Mutating a nanobody against Kandleria arsenate reductase

The target is arsenate reductase from Kandleria: MVILYYPKCSTCKKALKYLDDLHLEYEKRDIIIDHPTKEELIKWQSLNDKPLKSFFNVNGKKYRELMLKTKLPFMEDDEIYNLLASDGMLVKRPLLILDDKLLIGFKVKEWDQVFKNED

The starting nanobody, numbered sequentially along its chain, is: EVQVVESGGGLVQPGGSLRLSCAASGFSFSESPVVIGWYRQAPGNQHERVAIIFQEGALLYPDSVKGRFTISRDNAKNTGYLQMNSLKSEDTAVYYCATFPSGSGVPDRLYWGQGTQVTVSS

Modelled complex:
Amino acid sequence: MVILYYPKCSTCKKALKYLDDLHLEYEKRDIIIDHPTKEELIKWQSLNDKPLKSFFNVNGKKYRELMLKTKLPFMEDDEIYNLLASDGMLVKRPLLILDDKLLIGFKVKEWDQVFKNED
Amino acid sequence: EVQVVESGGGLVQPGGSLRLSCAASGFSFSESPVVIGWYRQAPGNQHERVAIIFQEGALLYPDSVKGRFTISRDNAKNTGYLQMNSLKSEDTAVYYCATFPSGSGVPDRLYWGQGTQVTVSS
């Protein structure tokens, strides 16, 4: 499994500790340096039960500066994919890629359902 | 009362140009934050977004018209424009101008005009 993360993000540090405490093996990918491609985002969205816009880091400075809250309702999916692929600062982190599942952000209850076999 | 009126449609040959106008009344582009959009509908199809100009000047175009169509606005004249160049038969549709509030404002919904027919025929 692969985790896309930002090294200075406190939520990402918590997610890495969670995986390490469970002795899970994973690859780390810096979401800024090696940001998601359009093709990857399309594939990952096929595993996502939430809208495409759920990939956005809505609390990020870049999201606010581009006024995306106002603009996204007018954008087509292809334009949204291009935008997400243009800058890793726009993408929510951590992002955990499994073979058949995607976890966006770190939510302990959601991750427990996946890794601890909880309901 | 808010009104939006489109004009400038007509019959044109492939490769031709038309300029559509969108005259708004009942509010001021200069005093109200507004998003202006052009949409089109061919028979049997849903509305398709053609161009958006945001209050701050950012633009959106789909790939099908990018490089051929240009949206603009003249706030002093309370008018939006769509310059359509290199027209193709696929551009044949009724074109609608829409105005959307871009913040807390007087209209809480979009306003459409009646539409103007553009026909591109060889």

Every structure and binding outcome described here is a computational prediction, not a measurement.

What happens when the starting nanobody, our first reference, receives E56L and Y61E in CDR2? Predicted binding is much weaker. E56 lay against target M67 and formed a salt bridge with target K71, while Y61 grazed target E79. The variant cannot be placed reliably. Leucine cannot keep the bridge, and glutamate may repel E79, so either mutation could be responsible.

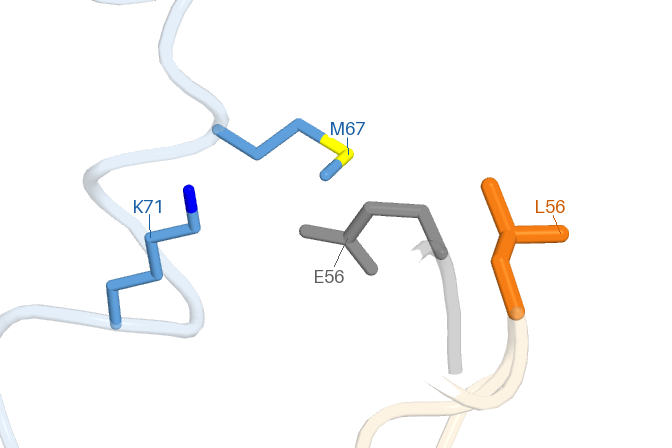
E56L is shown with the old side chain gray, the new one orange, and target M67 and K71 blue. These views use one predicted model apiece and draw its polar contacts as dashes; the text goes by what most predictions agree on, which may be fewer bonds.

How do A58W in CDR2 and F100Y in CDR3 fare? They strengthen predicted binding, and this variant becomes the reference. A58 only brushed target K71, whereas tryptophan rests against both K71 and L68. Position 100 meets target F74 with either ring. The added nonpolar contact at 58 is a plausible explanation, although the two mutations are not separated.

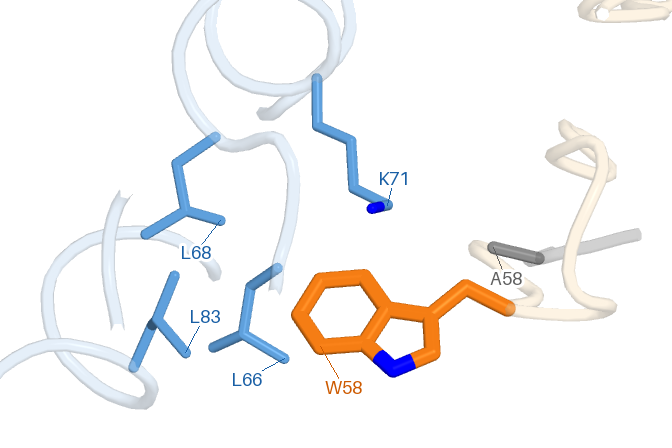
A58W is shown with target L66, L68, K71 and L83.

Suppose we make V35M in CDR1 and L60Y in CDR2? Predicted binding weakens sharply. In the reference, V35 contacts target F74 and L60 contacts target M75. Both replacements are larger and might crowd these neighbours, but there is no dependable model of the complex to check.

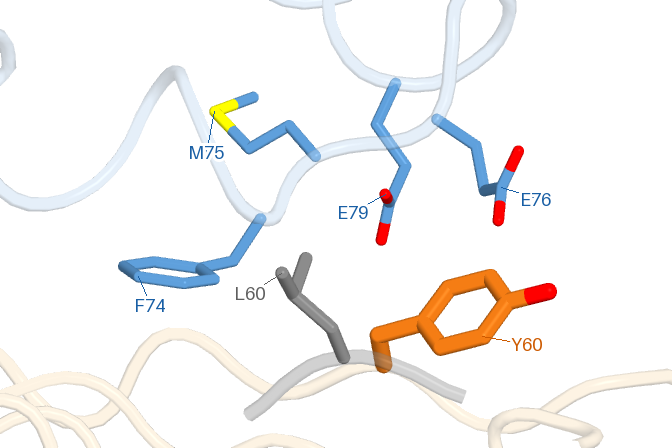
L60Y appears beside target F74, M75, E76 and E79.

What about I52H, E56D, L60S and Y61F, all in CDR2? The result is far weaker predicted binding, with no trustworthy placement. Polar side chains replace I52 and L60, which lay against target F74 and M75, and may suit that greasy surface poorly. The shorter acid at 56 and the lost hydroxyl at 61 cannot be judged separately here.

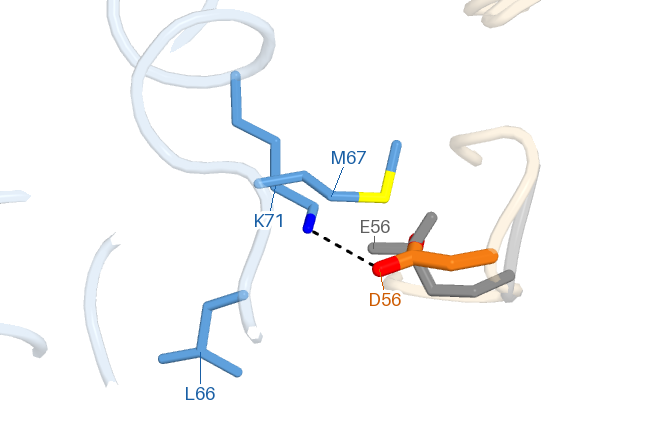
E56D is drawn with target L66, M67 and K71.

Where do S30T, S32Y, W58V and D108E take us? To weaker predicted binding. Positions 30 and 32 in CDR1 and 108 in CDR3 have no consistent target contact before or after. Valine at 58 still meets target K71 but loses L68, suggesting that the reach of tryptophan matters.

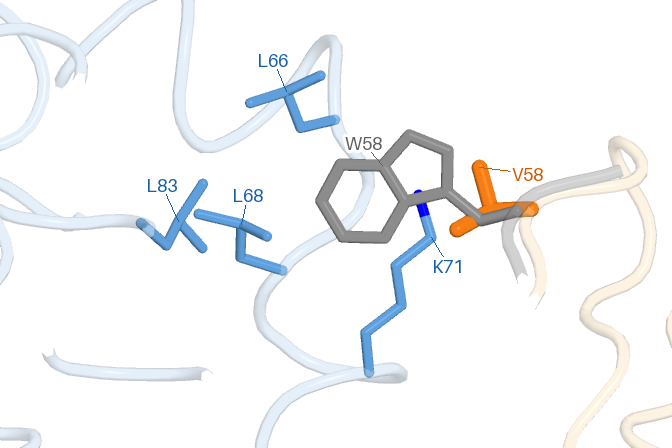
W58V is shown with target L66, L68, K71 and L83.

What do W58I and Y61K do together? They make predicted binding much weaker. Neither new residue holds a target contact, so position 58 gives up target L68 and K71. The nanobody shifts: its V35 and Y100 meet target T70, its Y39 meets target F74, and its L60 leaves target M75. The new contacts apparently do not compensate.

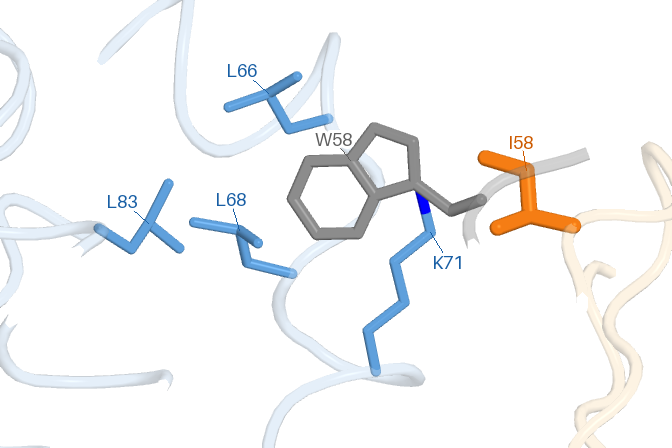
W58I appears with target L66, L68, K71 and L83.

How does E56D fare alongside S102R and L110M in CDR3? Predicted binding is stronger, and all three pass into the new reference. D56 keeps the salt bridge to target K71 but leaves M67. Position 102 has no steady contact either way, and 110 loses a faint touch on target F74. These contacts do not explain the gain.

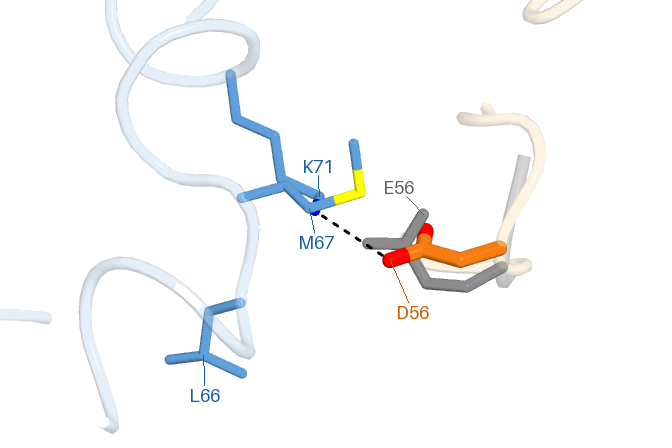
E56D is shown beside target L66, M67 and K71.

What follows from W58I, L60Y, Y61M and G103A? Much weaker predicted binding follows. In this reference, W58 reaches target L66, L68, K71 and L83; isoleucine holds none of them. L60 lay against target M75 and E79, whereas tyrosine only skims E79. M61 and A103 make no lasting contact. The nanobody shifts, gaining contacts that include a salt bridge from its R49 to target E76, but its F54 leaves target F74. Lost CDR2 packing probably outweighs the gains.

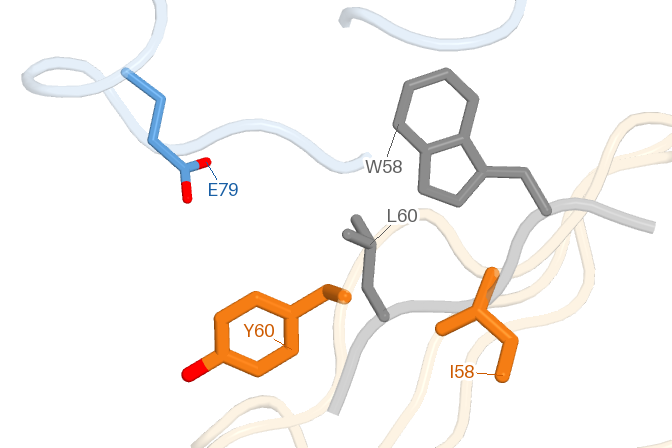
W58I and L60Y are shown with target E79, the old binder overlaid on the new pose.

What if CDR2 takes F54V and L60I, both still hydrophobic? Predicted binding becomes far weaker. F54 rested on target K71 and F74; valine keeps K71 and gains M67 but loses F74. I60 only grazes the target. Binder W58 also trades target L66, L68 and L83 for M75, and binder R102 approaches the like charge of target K69. Shape seems to matter as well as hydrophobicity.

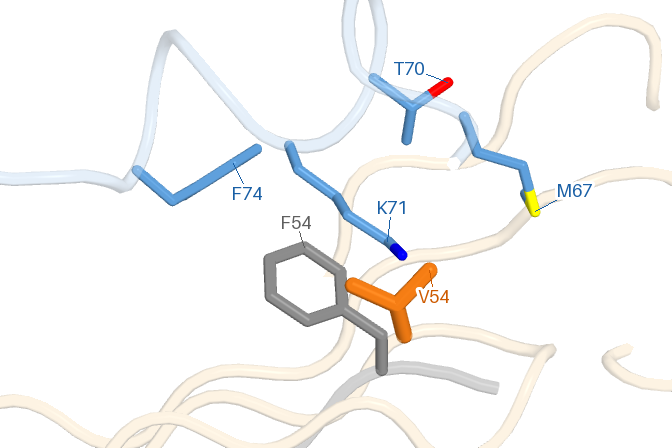
F54V is drawn with target M67, T70, K71 and F74.

How does the reference respond to S30T, W58V and S104P? Its predicted binding weakens. Positions 30 and 104 stay without steady contacts, while valine reduces the broad footprint of W58 to a light touch on target K71, the likeliest cause. Framework R49 also stops contacting target E76.

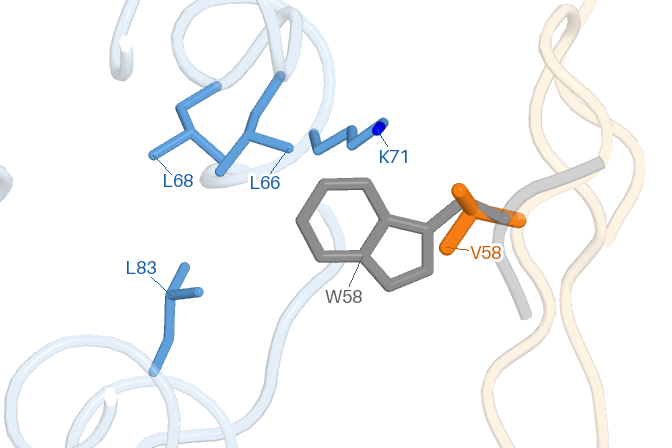
W58V appears beside target L66, L68, K71 and L83.

What comes of introducing two charges, F54E and G105K? Predicted binding is far weaker, and no reliable arrangement emerges. G105 in CDR3 had no stable contact, but F54 lay against target K71 and F74. Glutamate might seem a partner for that lysine, yet it probably cannot replace a ring against the lysine's carbon chain and an aromatic neighbour.

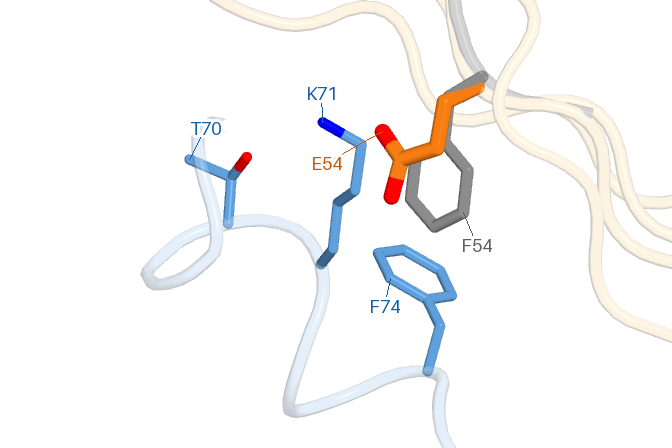
F54E is shown with target T70, K71 and F74, the variant overlaid on the earlier pose.

And F54L, combined with Y61T and S104R? Again predicted binding is much weaker, leaving the complex uncertain. Leucine is nonpolar but lacks the flat face that F54 offered target K71 and F74. That may be the cost, though replacing Y61 near target E79 or adding charge at 104 could contribute.

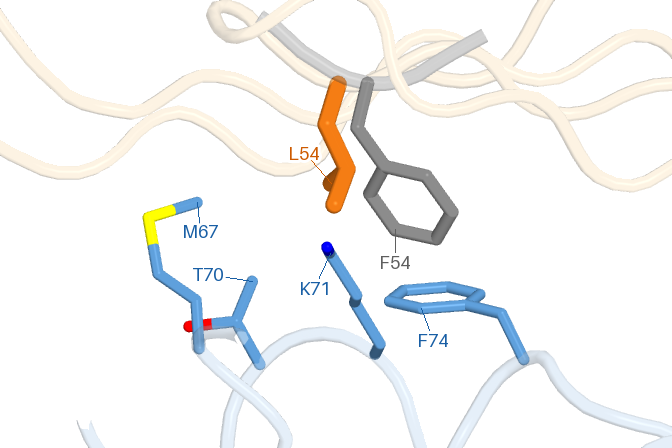
F54L is drawn beside target M67, T70, K71 and F74.

What should we expect from F54E, L60G, Y61T and Y100T? This variant has far weaker predicted binding and no convincing placement. It removes two rings that contacted target F74, the leucine against target M75 and E79, and the tyrosine that skimmed E79. So much packing surface goes at once that no single loss can be blamed.

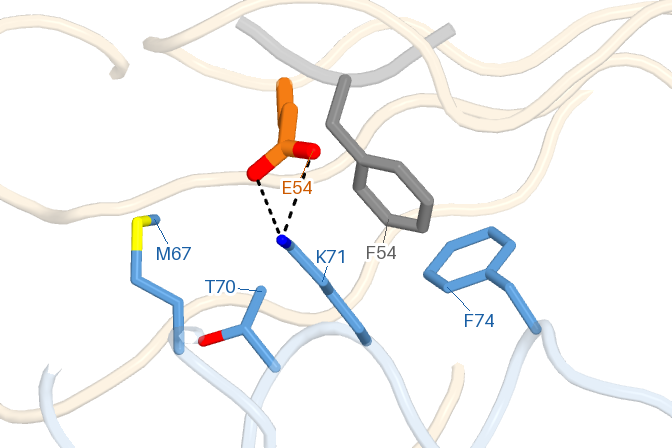
F54E appears with target M67, T70, K71 and F74.

What happens if W58A restores the original alanine, along with S30T, S32N and S104P? Predicted binding comes out weaker. Alanine just brushes target K71, and the other three positions make no steady contact. Binder Q55 picks up target M67, R49 leaves target E76, and binder D63 is no longer near the like charge of target D78. The missing tryptophan plausibly dominates.

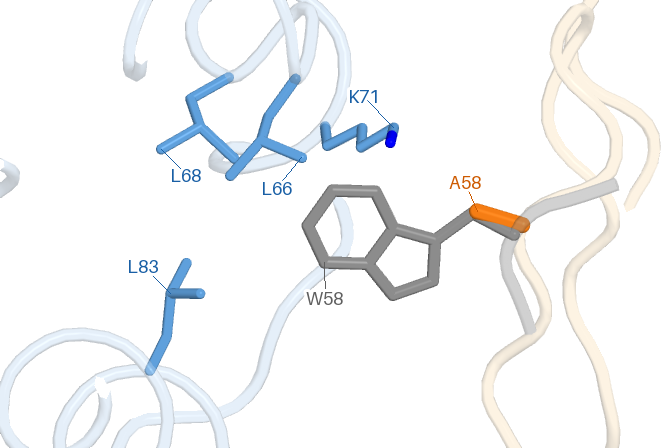
W58A is shown with target L66, L68, K71 and L83.

How about S30T, E31F, W58V and S104P? Predicted binding is weaker than for the reference. The new ring at 31 in CDR1 finds no regular partner, nor do positions 30 and 104. Valine again loses target L66, L68 and L83 and scarcely reaches K71, consistent with a need for a large side chain at 58.

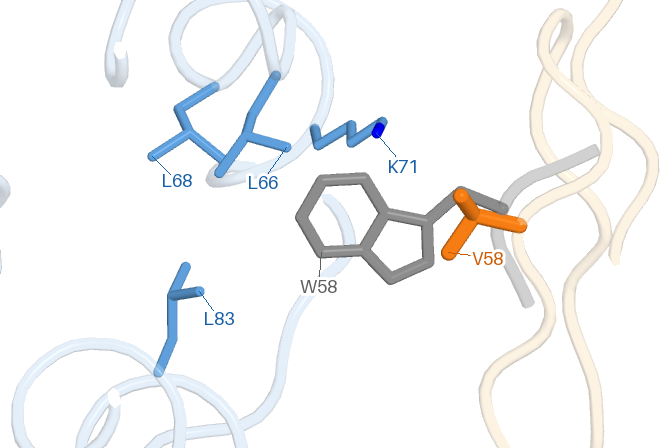
W58V is drawn with target L66, L68, K71 and L83.

What is the effect of S30T, V35N, Q55E and L59T? Stronger predicted binding makes this variant the reference. E55 in CDR2 now rests against target M67, N35 touches target F74 more lightly than valine did, and T30 and T59 have no firm contacts. Binder R102 gains target T70, while R49 loses target E76 and W58 loses target L66. The new contacts may help, but no one mutation can take the credit.

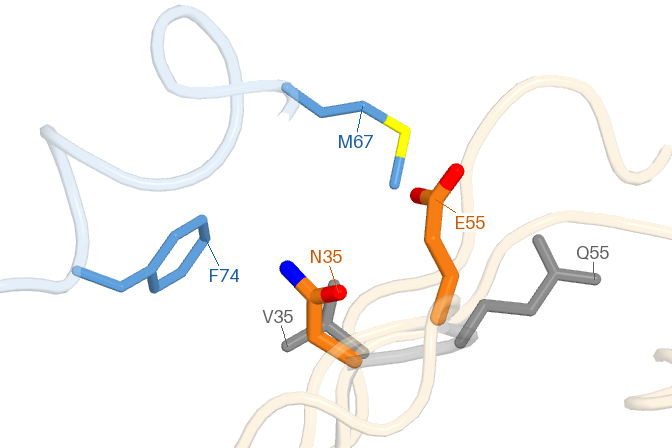
V35N and Q55E are shown with target M67 and F74.

Where do N35L and F54T lead? Predicted binding weakens greatly, and the variant cannot be positioned with confidence. Threonine removes the ring that lay against target K71 and F74, in line with the other losses at 54. Leucine at 35, where asparagine only grazed F74, may also contribute.

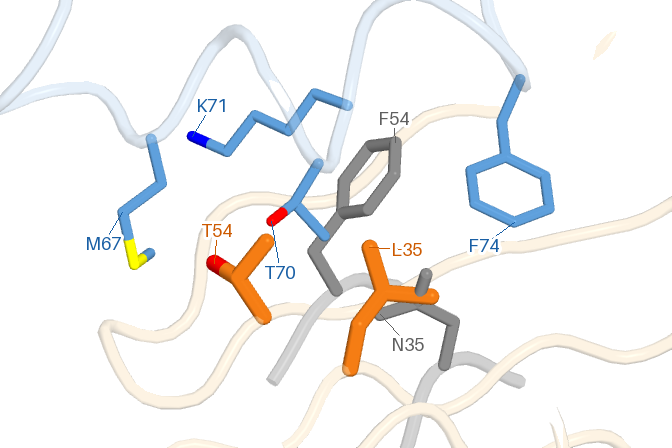
F54T and N35L appear with target M67, T70, K71 and F74.

The best design overall carries S30T, V35N, Q55E, E56D, A58W, L59T, F100Y, S102R and L110M. Its interface is confidently modelled, and its predicted binding is much stronger than at the start.

Its sequence is: EVQVVESGGGLVQPGGSLRLSCAASGFSFTESPVNIGWYRQAPGNQHERVAIIFEDGWTLYPDSVKGRFTISRDNAKNTGYLQMNSLKSEDTAVYYCATYPRGSGVPDRMYWGQGTQVTVSS

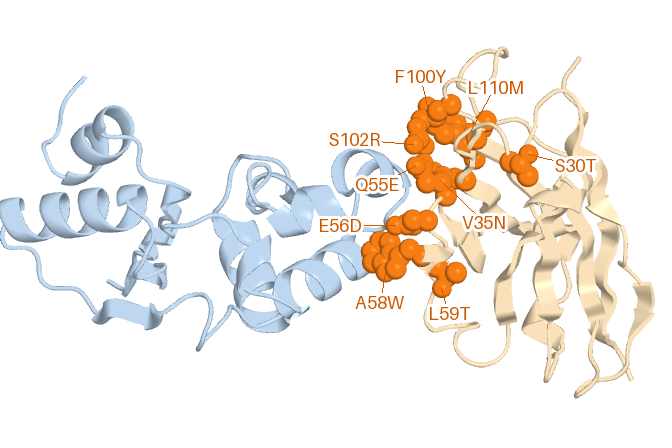
The final complex shows the target in pale blue, the binder in pale orange, and side chains that differ from the start as orange spheres.

So what does this target want from a binder? The predictions favor nonpolar and aromatic cover for target F74, supplied by binder I52, F54 and Y100. They favor tryptophan at 58, which in the final model spans target L68, K71, M75 and L83, and leucine at 60, against target M75 and E79.

Around that core, the favored designs keep an acid at 56 paired with target K71, and framework R49, which forms a salt bridge with target E79 and a hydrogen bond to the backbone of F74. Binder E55 and D56 lie against target M67, and binder R102 against target T70.

The predictions argue against shrinking W58 or replacing F54, L60 or Y61. Every such variant has weaker predicted binding, although each carries other mutations too, and the slight contact of Y61 offers little explanation. Even swapping one hydrophobic side chain for another appears risky at this interface.